The target is a pyrimidine/purine nucleoside phosphorylase from Massilia, possibly only one domain of it: MGNSQFDHVSVTKKANIYFDGKCISHNLVFPDQTRKTLGVIMPGTLTFGTDTPEVMEIVQGKCRARIGPDGEWKTYEGGQQFRVPGQSSFEIEVSEPVHYVCHFSNQ

The starting binder is a 115-residue nanobody: EVQLVESGGGLVQAGESLRLSCAASGSHTEESSLGWYRQPPGKQREGVAAIAMFMHNAYAESVKGRFAISKANAKNTVYLQMNSLRPEDTAVYYCKVYSALRGYWGQGTQVTVSS

A model of the two together, with the target as the first chain:
């Protein structure tokens, strides 16, 4: 059972809205200046490109994802996560709304 | 109020590239999510690519690996680089931005890809 909330964070009030609401997220900034996003992906399939490495933490929902164009599809549910290399991409197929946290790194 | 102006469309042959631009002006556009959509002849409008502040770029399945979205914050302009164009990419391309009130659409720019 993971931590259900973040404390002492700055949240940008204006949401990021992708494809008329298929994905919606908010930007978070922590006291140590690290950045994350907290969001929801509605049912459907999207491909996200990455600049820096990141971790996609699935808080709730059901999806499958593959890392890069040659990756194998794997299923993820709440409590699971997957890492995506920088300068890469992942495709995510959502069957039930996914609540997620995206953790960015400087690697 | 937000105003969007698309440009860069035209007629090209299959396999060629085009770069679309969407210039946004008005309140709060510098932090808004912006997306590219297209309406092929006789079909419904569909999402193509989207970008948000310090976030993932997102793409539809049909264009992944061929199209790239980017933003020049100093110009408040979003670009869509379209490579390896195919006849099925023929469409009117629109940009859309979301504000606190509602989404705003540009007037569209025609892209025609001949075989």
């Amino acid at each position: 059972m993971g931590n259900s909330q973040f404390d002492h964070v700055s949240v940008t009030k204006k949401a990021n809205i992708y494809f008329d609401g298929k994905c919606i997220s908010h930007n978070l900034v922590f006291p140590d200046q690290t950045r994350k996003t907290l969001g929801v992906i509605m049912p459907g399939t999207l491909t996200f490109g990455t600049d820096t490495p990141e971790v996609m933490e699935i808080v709730q929902g059901k999806c499958r994802a593959r890392i890069g164009p040659d990756g194998e599809w794997k299923t993820y549910e709440g409590g699971q996560q997957f890492r995506v290399p920088g300068q890469s991409s992942f495709e995510i197929e959502v069957s039930e709304p996914v609540h997620y946290v995206c953790h960015f790194s400087n690697q | 109020e937000v105003q969007l102006v698309e440009s860069g469309g035209g007629l090209v042959q299959a396999g060629e590239s085009l770069r679309l631009s969407c210039a946004a002006s008005g309140s709060h556009t510098e932090e808004s999510s912006l997306g590219w959509y297209r309406q092929p002849p006789g079909k419904q409008r569909e999402g193509v690519a989207a970008i948000a502040m310090f976030m993932h770029n997102a793409y539809a399945e049909s264009v992944k690996g061929r199209f790239a979205i980017s933003k020049a914050n100093a110009k408040n302009t979003v670009y869509l680089q379209m490579n390896s164009l195919r006849p099925e990419d023929t469409a009117v391309y629109y940009c859309k931005v979301y504000s606190a009130l509602r989404g705003y659409w540009g007037q569209g720019t025609q892209v025609t890809v001949s075989s």

Both chains are numbered sequentially from the first residue shown, so the binder numbers do not follow an antibody scheme. Everything said here about structure or binding comes from computational prediction, and none of it has been measured at the bench.

The site is mostly a face of β-strands. On the target, Asn16, Ile17 and Tyr18 run into a loop with Phe19 and Asp20, and the strand from Thr45 to Gly49 lies close by. Arg35 and Phe104 offer a cation and an aromatic ring, while Glu54 and Glu91 add negative charge. In the starting model, the binder's CDR2 covers most of this. Its Tyr59 and Asn57 pair backbone to backbone with target Thr47 and Gly49, its Ala50 and Ala58 sit against Tyr18 and Phe19, and its Phe54 lies on Asn27 and Arg35. Binder Ser33 in CDR1 and Tyr98 in CDR3 reach Ile17, and binder Lys64 forms a salt bridge with Glu91.

Round 1 tests S33A in CDR1. The predicted effect is negative. Ser33 rests on target Asn16 and Ile17, and its side chain hydrogen-bonds to the backbone of Ile17. Alanine cannot make that bond, and the model does not place Ala33 with any confidence. The lost polar contact is a likely reason. The starting design remains the incumbent.

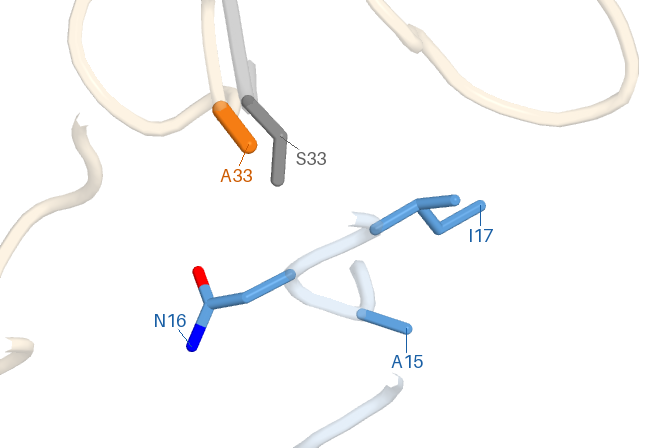
Close-up of S33A, with the old side chain in gray, the new one in orange and target residues Ala15, Asn16 and Ile17 in blue. These views use one predicted model apiece and draw its polar contacts as dashes; the discussion ignores those that don't recur across predictions.

Round 2 tests A58I in CDR2. The modelled interaction stays about as strong as before. Ala58 touches target Tyr18, Phe19 and Phe48; Ile58 keeps these and adds Cys23 and Leu46. Elsewhere, the backbone of binder His56 loses its hydrogen bond to Tyr18, which may offset the extra greasy contact. The mutation is not carried forward.

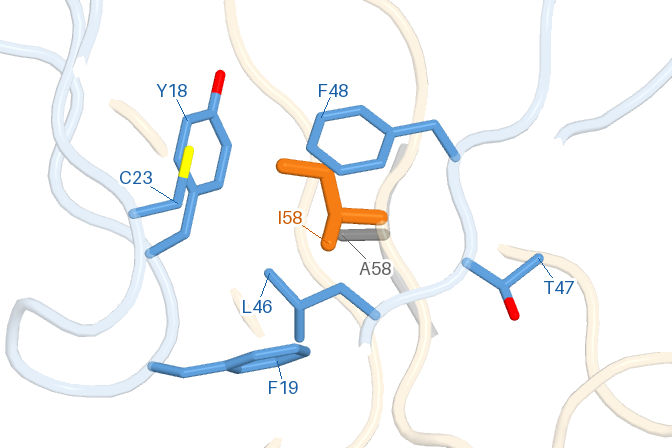
Close-up of A58I among target residues Tyr18, Phe19, Leu46 and Phe48.

Round 3 tests S33N/H56Q/N57T, one mutation in CDR1 and two in CDR2. The predicted effect is strongly positive. Asn33 repeats the contacts of Ser33. Gln56 keeps target Phe48 and the side-chain hydrogen bond to Glu54, but gives up Cys102, Phe104 and the backbone bond to Tyr18 that His56 had. Thr57 keeps the backbone pairing with Gly49. The contacts do not explain so large a gain, and the three mutations cannot be told apart here. All three enter the incumbent.

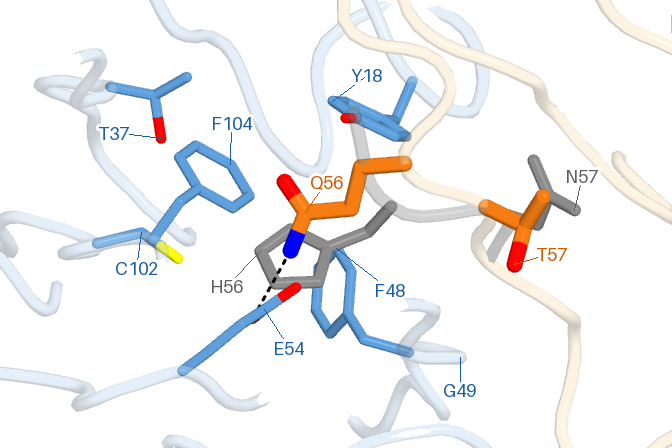
Close-up of H56Q and N57T near target residues Phe48, Gly49, Glu54 and Phe104.

Round 4 tests Y98S in CDR3. The modelled interaction gets weaker. Tyr98 lies on target Ile17 and hydrogen-bonds to both the side chain and the backbone of Asp20. Ser98 holds no steady contact with the target, probably because it is too small to replace the tyrosine. The incumbent stands.

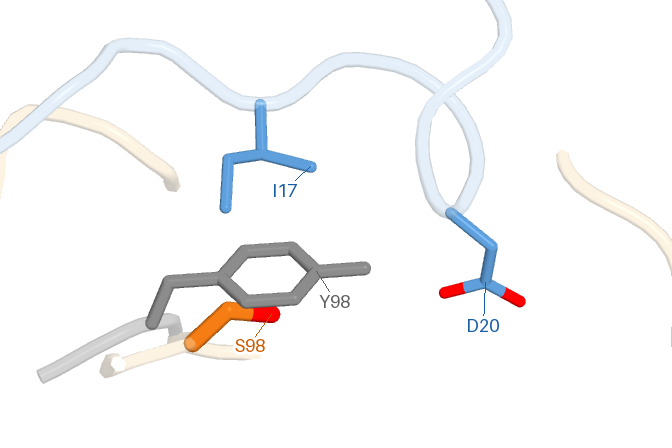
Close-up of Y98S beside target residues Ile17 and Asp20.

Round 5 tests Y59G at the end of CDR2. The predicted effect is strongly negative, even though the backbone pairing with target Thr47 survives. What goes is the whole side chain, along with hydrogen bonds from binder Tyr37 to the backbone of Phe19 and from Tyr98 to the backbone of Asp20. Glycine is also the most flexible residue, so a less well-held strand is a plausible cause. The incumbent is unchanged.

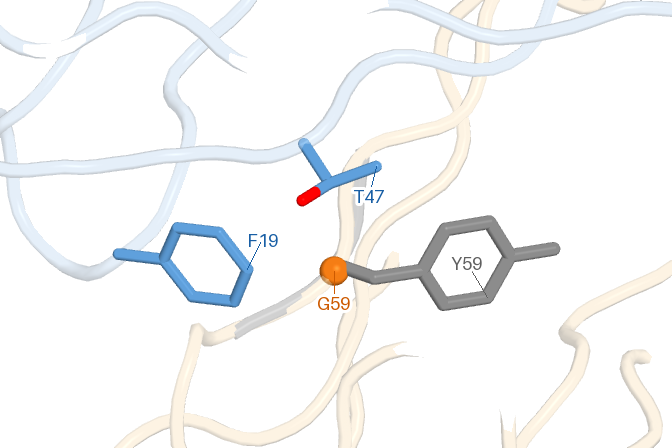
Close-up of Y59G near target residues Phe19 and Thr47.

Round 6 tests A58N, at the CDR2 position that faces target Tyr18, Phe19 and Phe48. The modelled interaction gets much weaker. Ala58 touches all three residues, whereas the model cannot settle on a position for Asn58. A polar amide probably suits these aromatic neighbours poorly. The incumbent keeps Ala58.

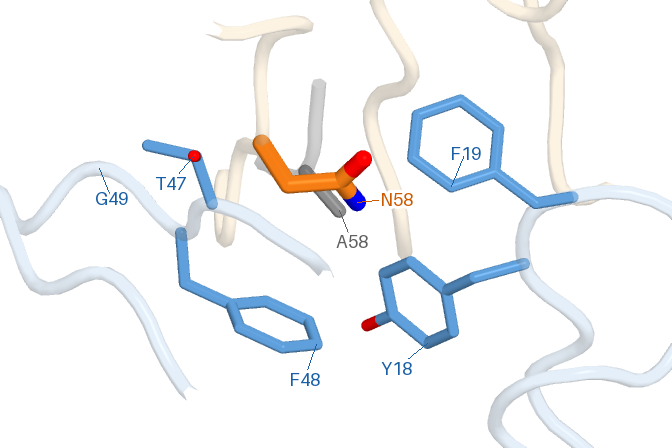
Close-up of A58N near target residues Tyr18, Phe19 and Phe48.

Round 7 tests S32W/A50Y/Y98W, spread over CDR1, CDR2 and CDR3. The predicted effect is strongly negative. Trp32 does no more than Ser32, grazing target Lys14. Tyr50 keeps the contacts of Ala50 with Tyr18 and Phe19 and adds a side-chain hydrogen bond to the backbone of Phe19. Trp98 only brushes Ile17 and loses both of Tyr98's hydrogen bonds to Asp20. That loss may contribute, but the round does not separate the three mutations. None is kept.

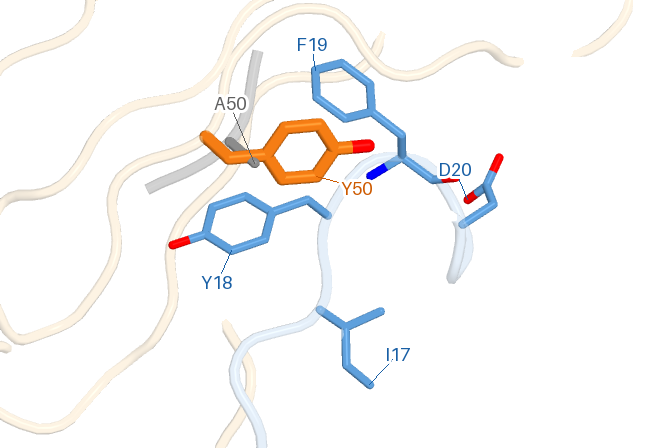
Close-up of A50Y near target residues Tyr18 and Phe19.

Round 8 tests N33H in CDR1. The predicted effect is neutral. Like Asn33, His33 touches target Asn16 and hydrogen-bonds through its side chain to the backbone of Ile17, though it no longer packs against Ile17. Binder Tyr98 also loses its hydrogen bonds to Asp20. The polar contact that both residues make may be what keeps the result level. Asn33 stays in the incumbent.

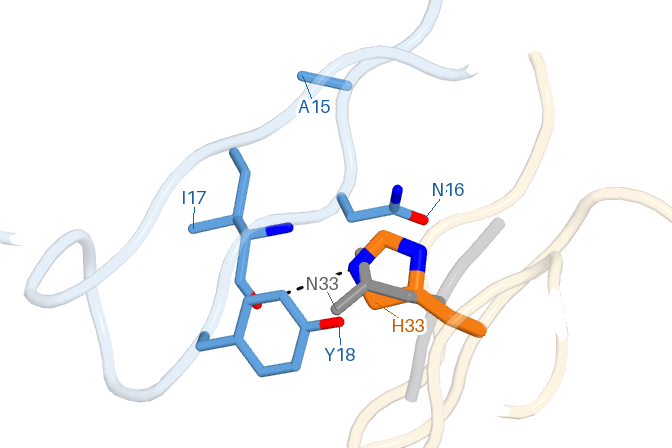
Close-up of N33H near target residues Asn16 and Ile17.

Round 9 tests A58I again, now on the incumbent with Asn33, Gln56 and Thr57. The predicted effect is positive. Ile58 holds on to target Tyr18, Phe19 and Phe48 and adds Leu46, while binder Met53 gains Arg35, Lys36 and Phe104. Some contacts go, including the hydrogen bond from Asn33 to the backbone of Ile17. The larger hydrophobic surface probably helps, and in this background there is no backbone bond from residue 56 to Tyr18 left to lose. Ile58 joins the incumbent.

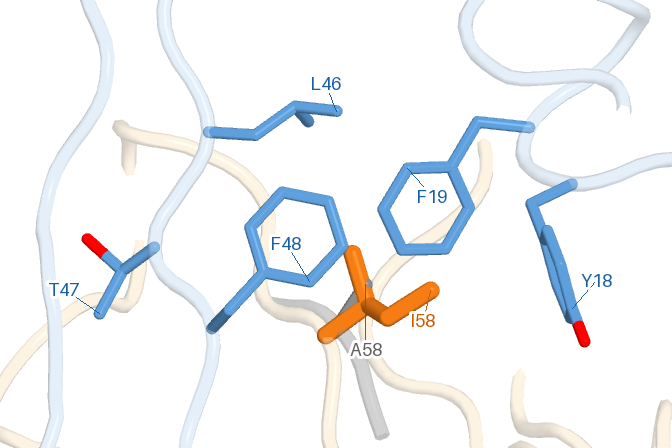
Close-up of A58I in the later background, near target residues Tyr18, Phe19, Leu46 and Phe48.

Round 10 tests F54N in CDR2. The modelled interaction gets much weaker. In the incumbent, Phe54 lies on target Arg35, Phe104 and Gln107; Asn54 merely grazes Thr37 and Phe104. Neighbouring Met53 also lets go of Arg35, Lys36 and Phe104. A short polar side chain probably cannot replace the hydrophobic cover. Phe54 stays.

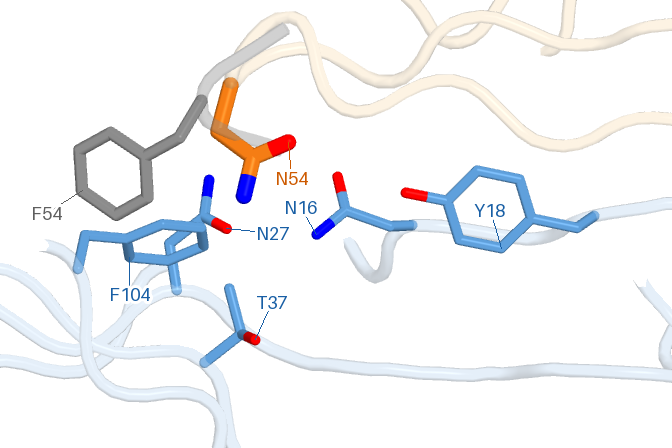
Close-up of F54N, with the old binder laid onto the new pose and target residues Asn27, Thr37 and Phe104 drawn.

Round 11 tests F54D at the same position. The predicted effect is again strongly negative. Asp54 forms a salt bridge with target Arg35 but loses Phe104 and Gln107, and Met53 loses the same three contacts as in the previous round. One salt bridge apparently does not pay for the missing hydrophobic contact. Phe54 stays.

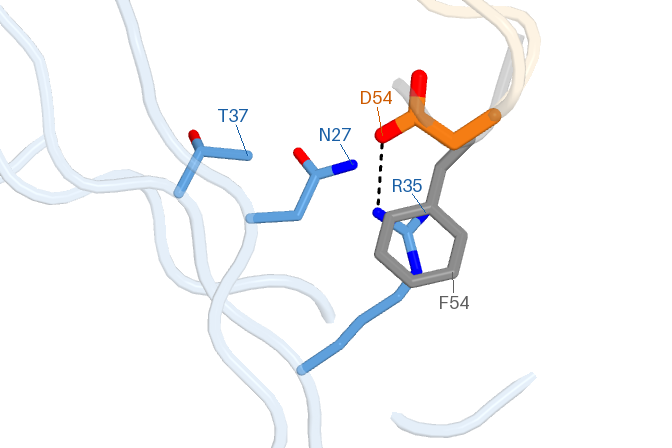
Close-up of F54D, with the old binder laid onto the new pose and target residues Asn27, Arg35 and Thr37 drawn.

Round 12 tests F54T. The modelled interaction gets weaker. Thr54 still packs against target Phe104 but no longer reaches Arg35 or Gln107, and Met53 again loses Arg35, Lys36 and Phe104. Threonine is probably too small and too polar to cover this patch. The incumbent is unchanged.

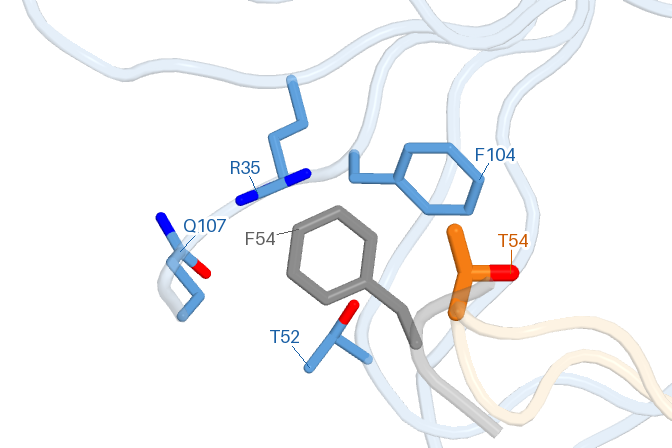
Close-up of F54T near target residues Arg35, Phe104 and Gln107.

Round 13 tests Q56R in CDR2. The predicted effect is strongly negative, although the local contacts look richer. Arg56 keeps target Phe48, forms a salt bridge with Glu54 and hydrogen-bonds through its side chain to the backbone of Gly49. Against that, Met53 loses Arg35, Lys36 and Phe104, which may be part of the cost. Gln56 stays.

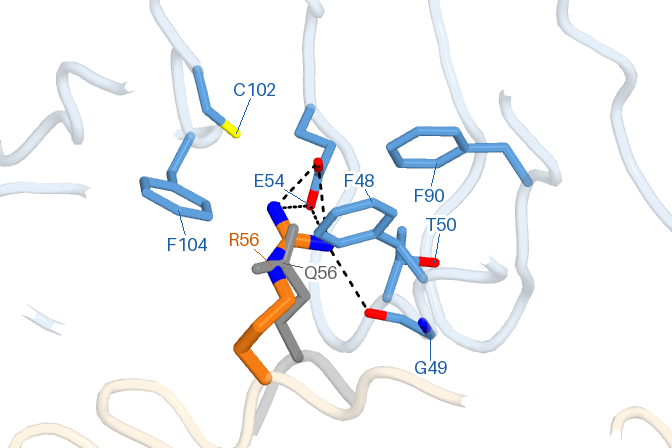
Close-up of Q56R near target residues Phe48, Gly49 and Glu54.

Round 14 tests F54L. The predicted effect is positive. Leu54 keeps target Arg35 and Phe104 and gives up only Gln107, while binder Gln56 now also packs against Glu54. Leucine is smaller than phenylalanine but still hydrophobic, which probably suits this spot. Leu54 enters the incumbent.

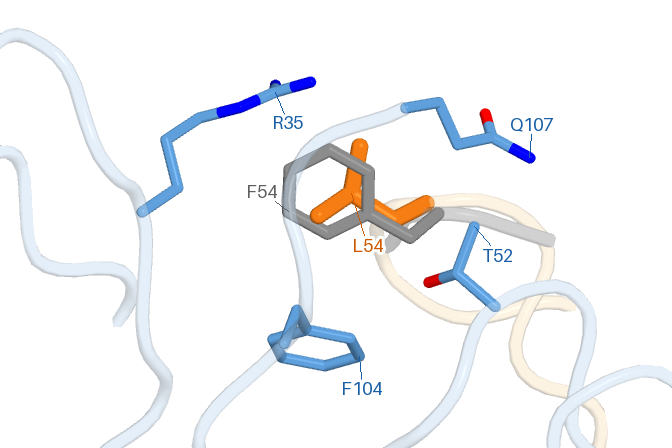
Close-up of F54L near target residues Arg35, Phe104 and Gln107.

Round 15 tests A52M in CDR2. The modelled interaction gets weaker. Ala52 touches target Tyr18; Met52 does too, and adds Phe48. The contacts therefore do not account for the loss, though the longer side chain may crowd a tight spot. Ala52 stays.

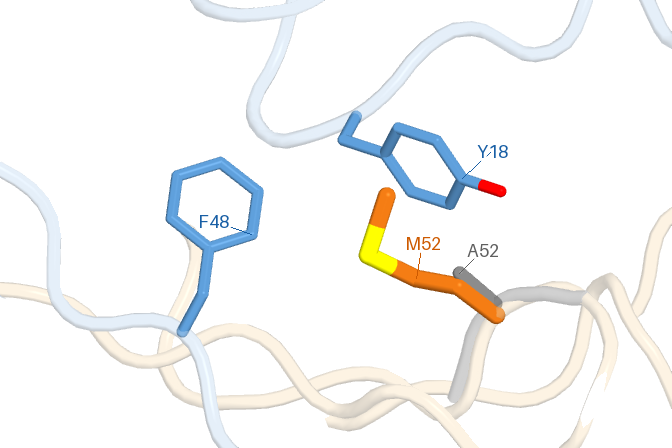
Close-up of A52M near target residues Tyr18 and Phe48.

Round 16 tests L101T in CDR3. The predicted effect is neutral. Neither Leu101 nor Thr101 has a steady contact with the target, so a level result is unsurprising. The incumbent keeps Leu101.

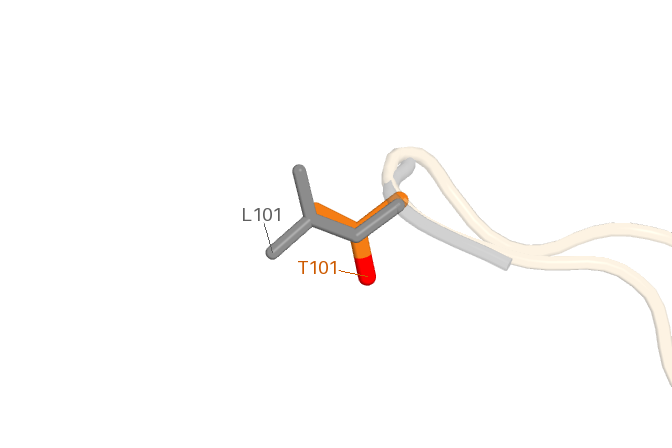
Close-up of L101T, with no target residue near enough to be drawn.

Round 17 tests M53E/S99T/R102V, one mutation in CDR2 and two in CDR3. The modelled interaction gets much weaker. Met53 spans target Asn27, Arg35, Lys36, Thr37 and Phe104. Glu53 keeps Asn27 and gains a salt bridge with Arg35, but loses the rest. Thr99 just grazes Lys14, and Val102 touches nothing steadily. The salt bridge between binder Glu30 and target Lys14 also disappears. Met53's lost contacts are a likely factor, but the mutations are not separated. None is kept.

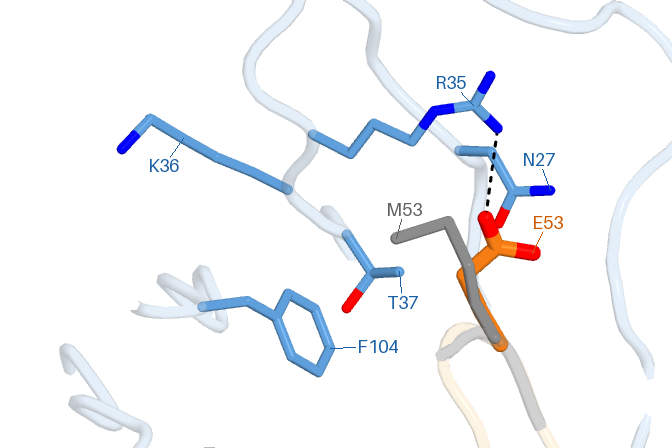
Close-up of M53E near target residues Asn27, Arg35, Lys36, Thr37 and Phe104.

The overall best is the incumbent from round 14, which carries S33N/F54L/H56Q/N57T/A58I relative to the start. Its predicted binding is far better than the starting design's, and its interface is modelled with confidence: EVQLVESGGGLVQAGESLRLSCAASGSHTEESNLGWYRQPPGKQREGVAAIAMLMQTIYAESVKGRFAISKANAKNTVYLQMNSLRPEDTAVYYCKVYSALRGYWGQGTQVTVSS

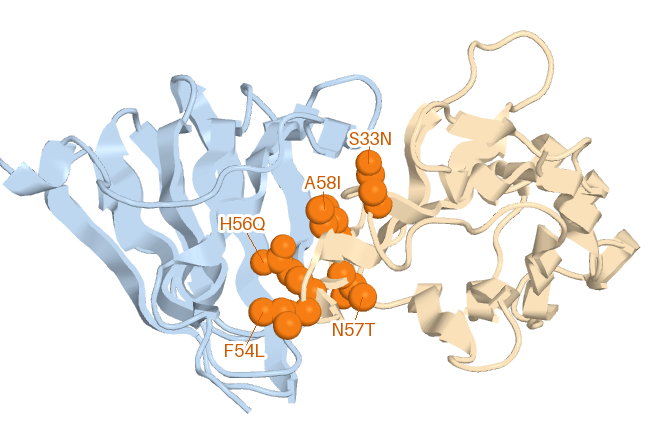
The whole final complex, with the target in pale blue, the binder in pale orange and the side chains that differ from the start as orange spheres.

For this target, the predictions favor a CDR2 that lies along the strands and presents mostly hydrophobic side chains. Position 54 wants a hydrophobic residue against target Arg35 and Phe104: leucine does better than phenylalanine, while threonine, asparagine and aspartate all do worse. Met53 beside it covers the same patch and seems worth keeping, though its only replacement came with two other mutations. Position 58 faces Tyr18, Phe19, Leu46 and Phe48 and suits isoleucine, but the benefit depends on the background; asparagine is a poor choice there.

Position 56 favors neutral glutamine over arginine beside Glu54. Position 52 should stay small. Tyr59 should keep its side chain, since backbone pairing with Thr47 is not enough alone. Position 33 wants a polar side chain, with asparagine and histidine about equal. Thr57 pairs with the backbone of Gly49, but its own contribution was never isolated. Tyr98 matters in the background where serine replaced it, yet it has no listed contact in the final model, so its role there is uncertain.

The main thing to avoid is trading hydrophobic cover near Arg35 for a negative charge. Aspartate at position 54 gains a salt bridge and still loses heavily, and glutamate at 53 is part of a similar result. A new salt bridge or an extra contact is not, by itself, a sign of a better design here.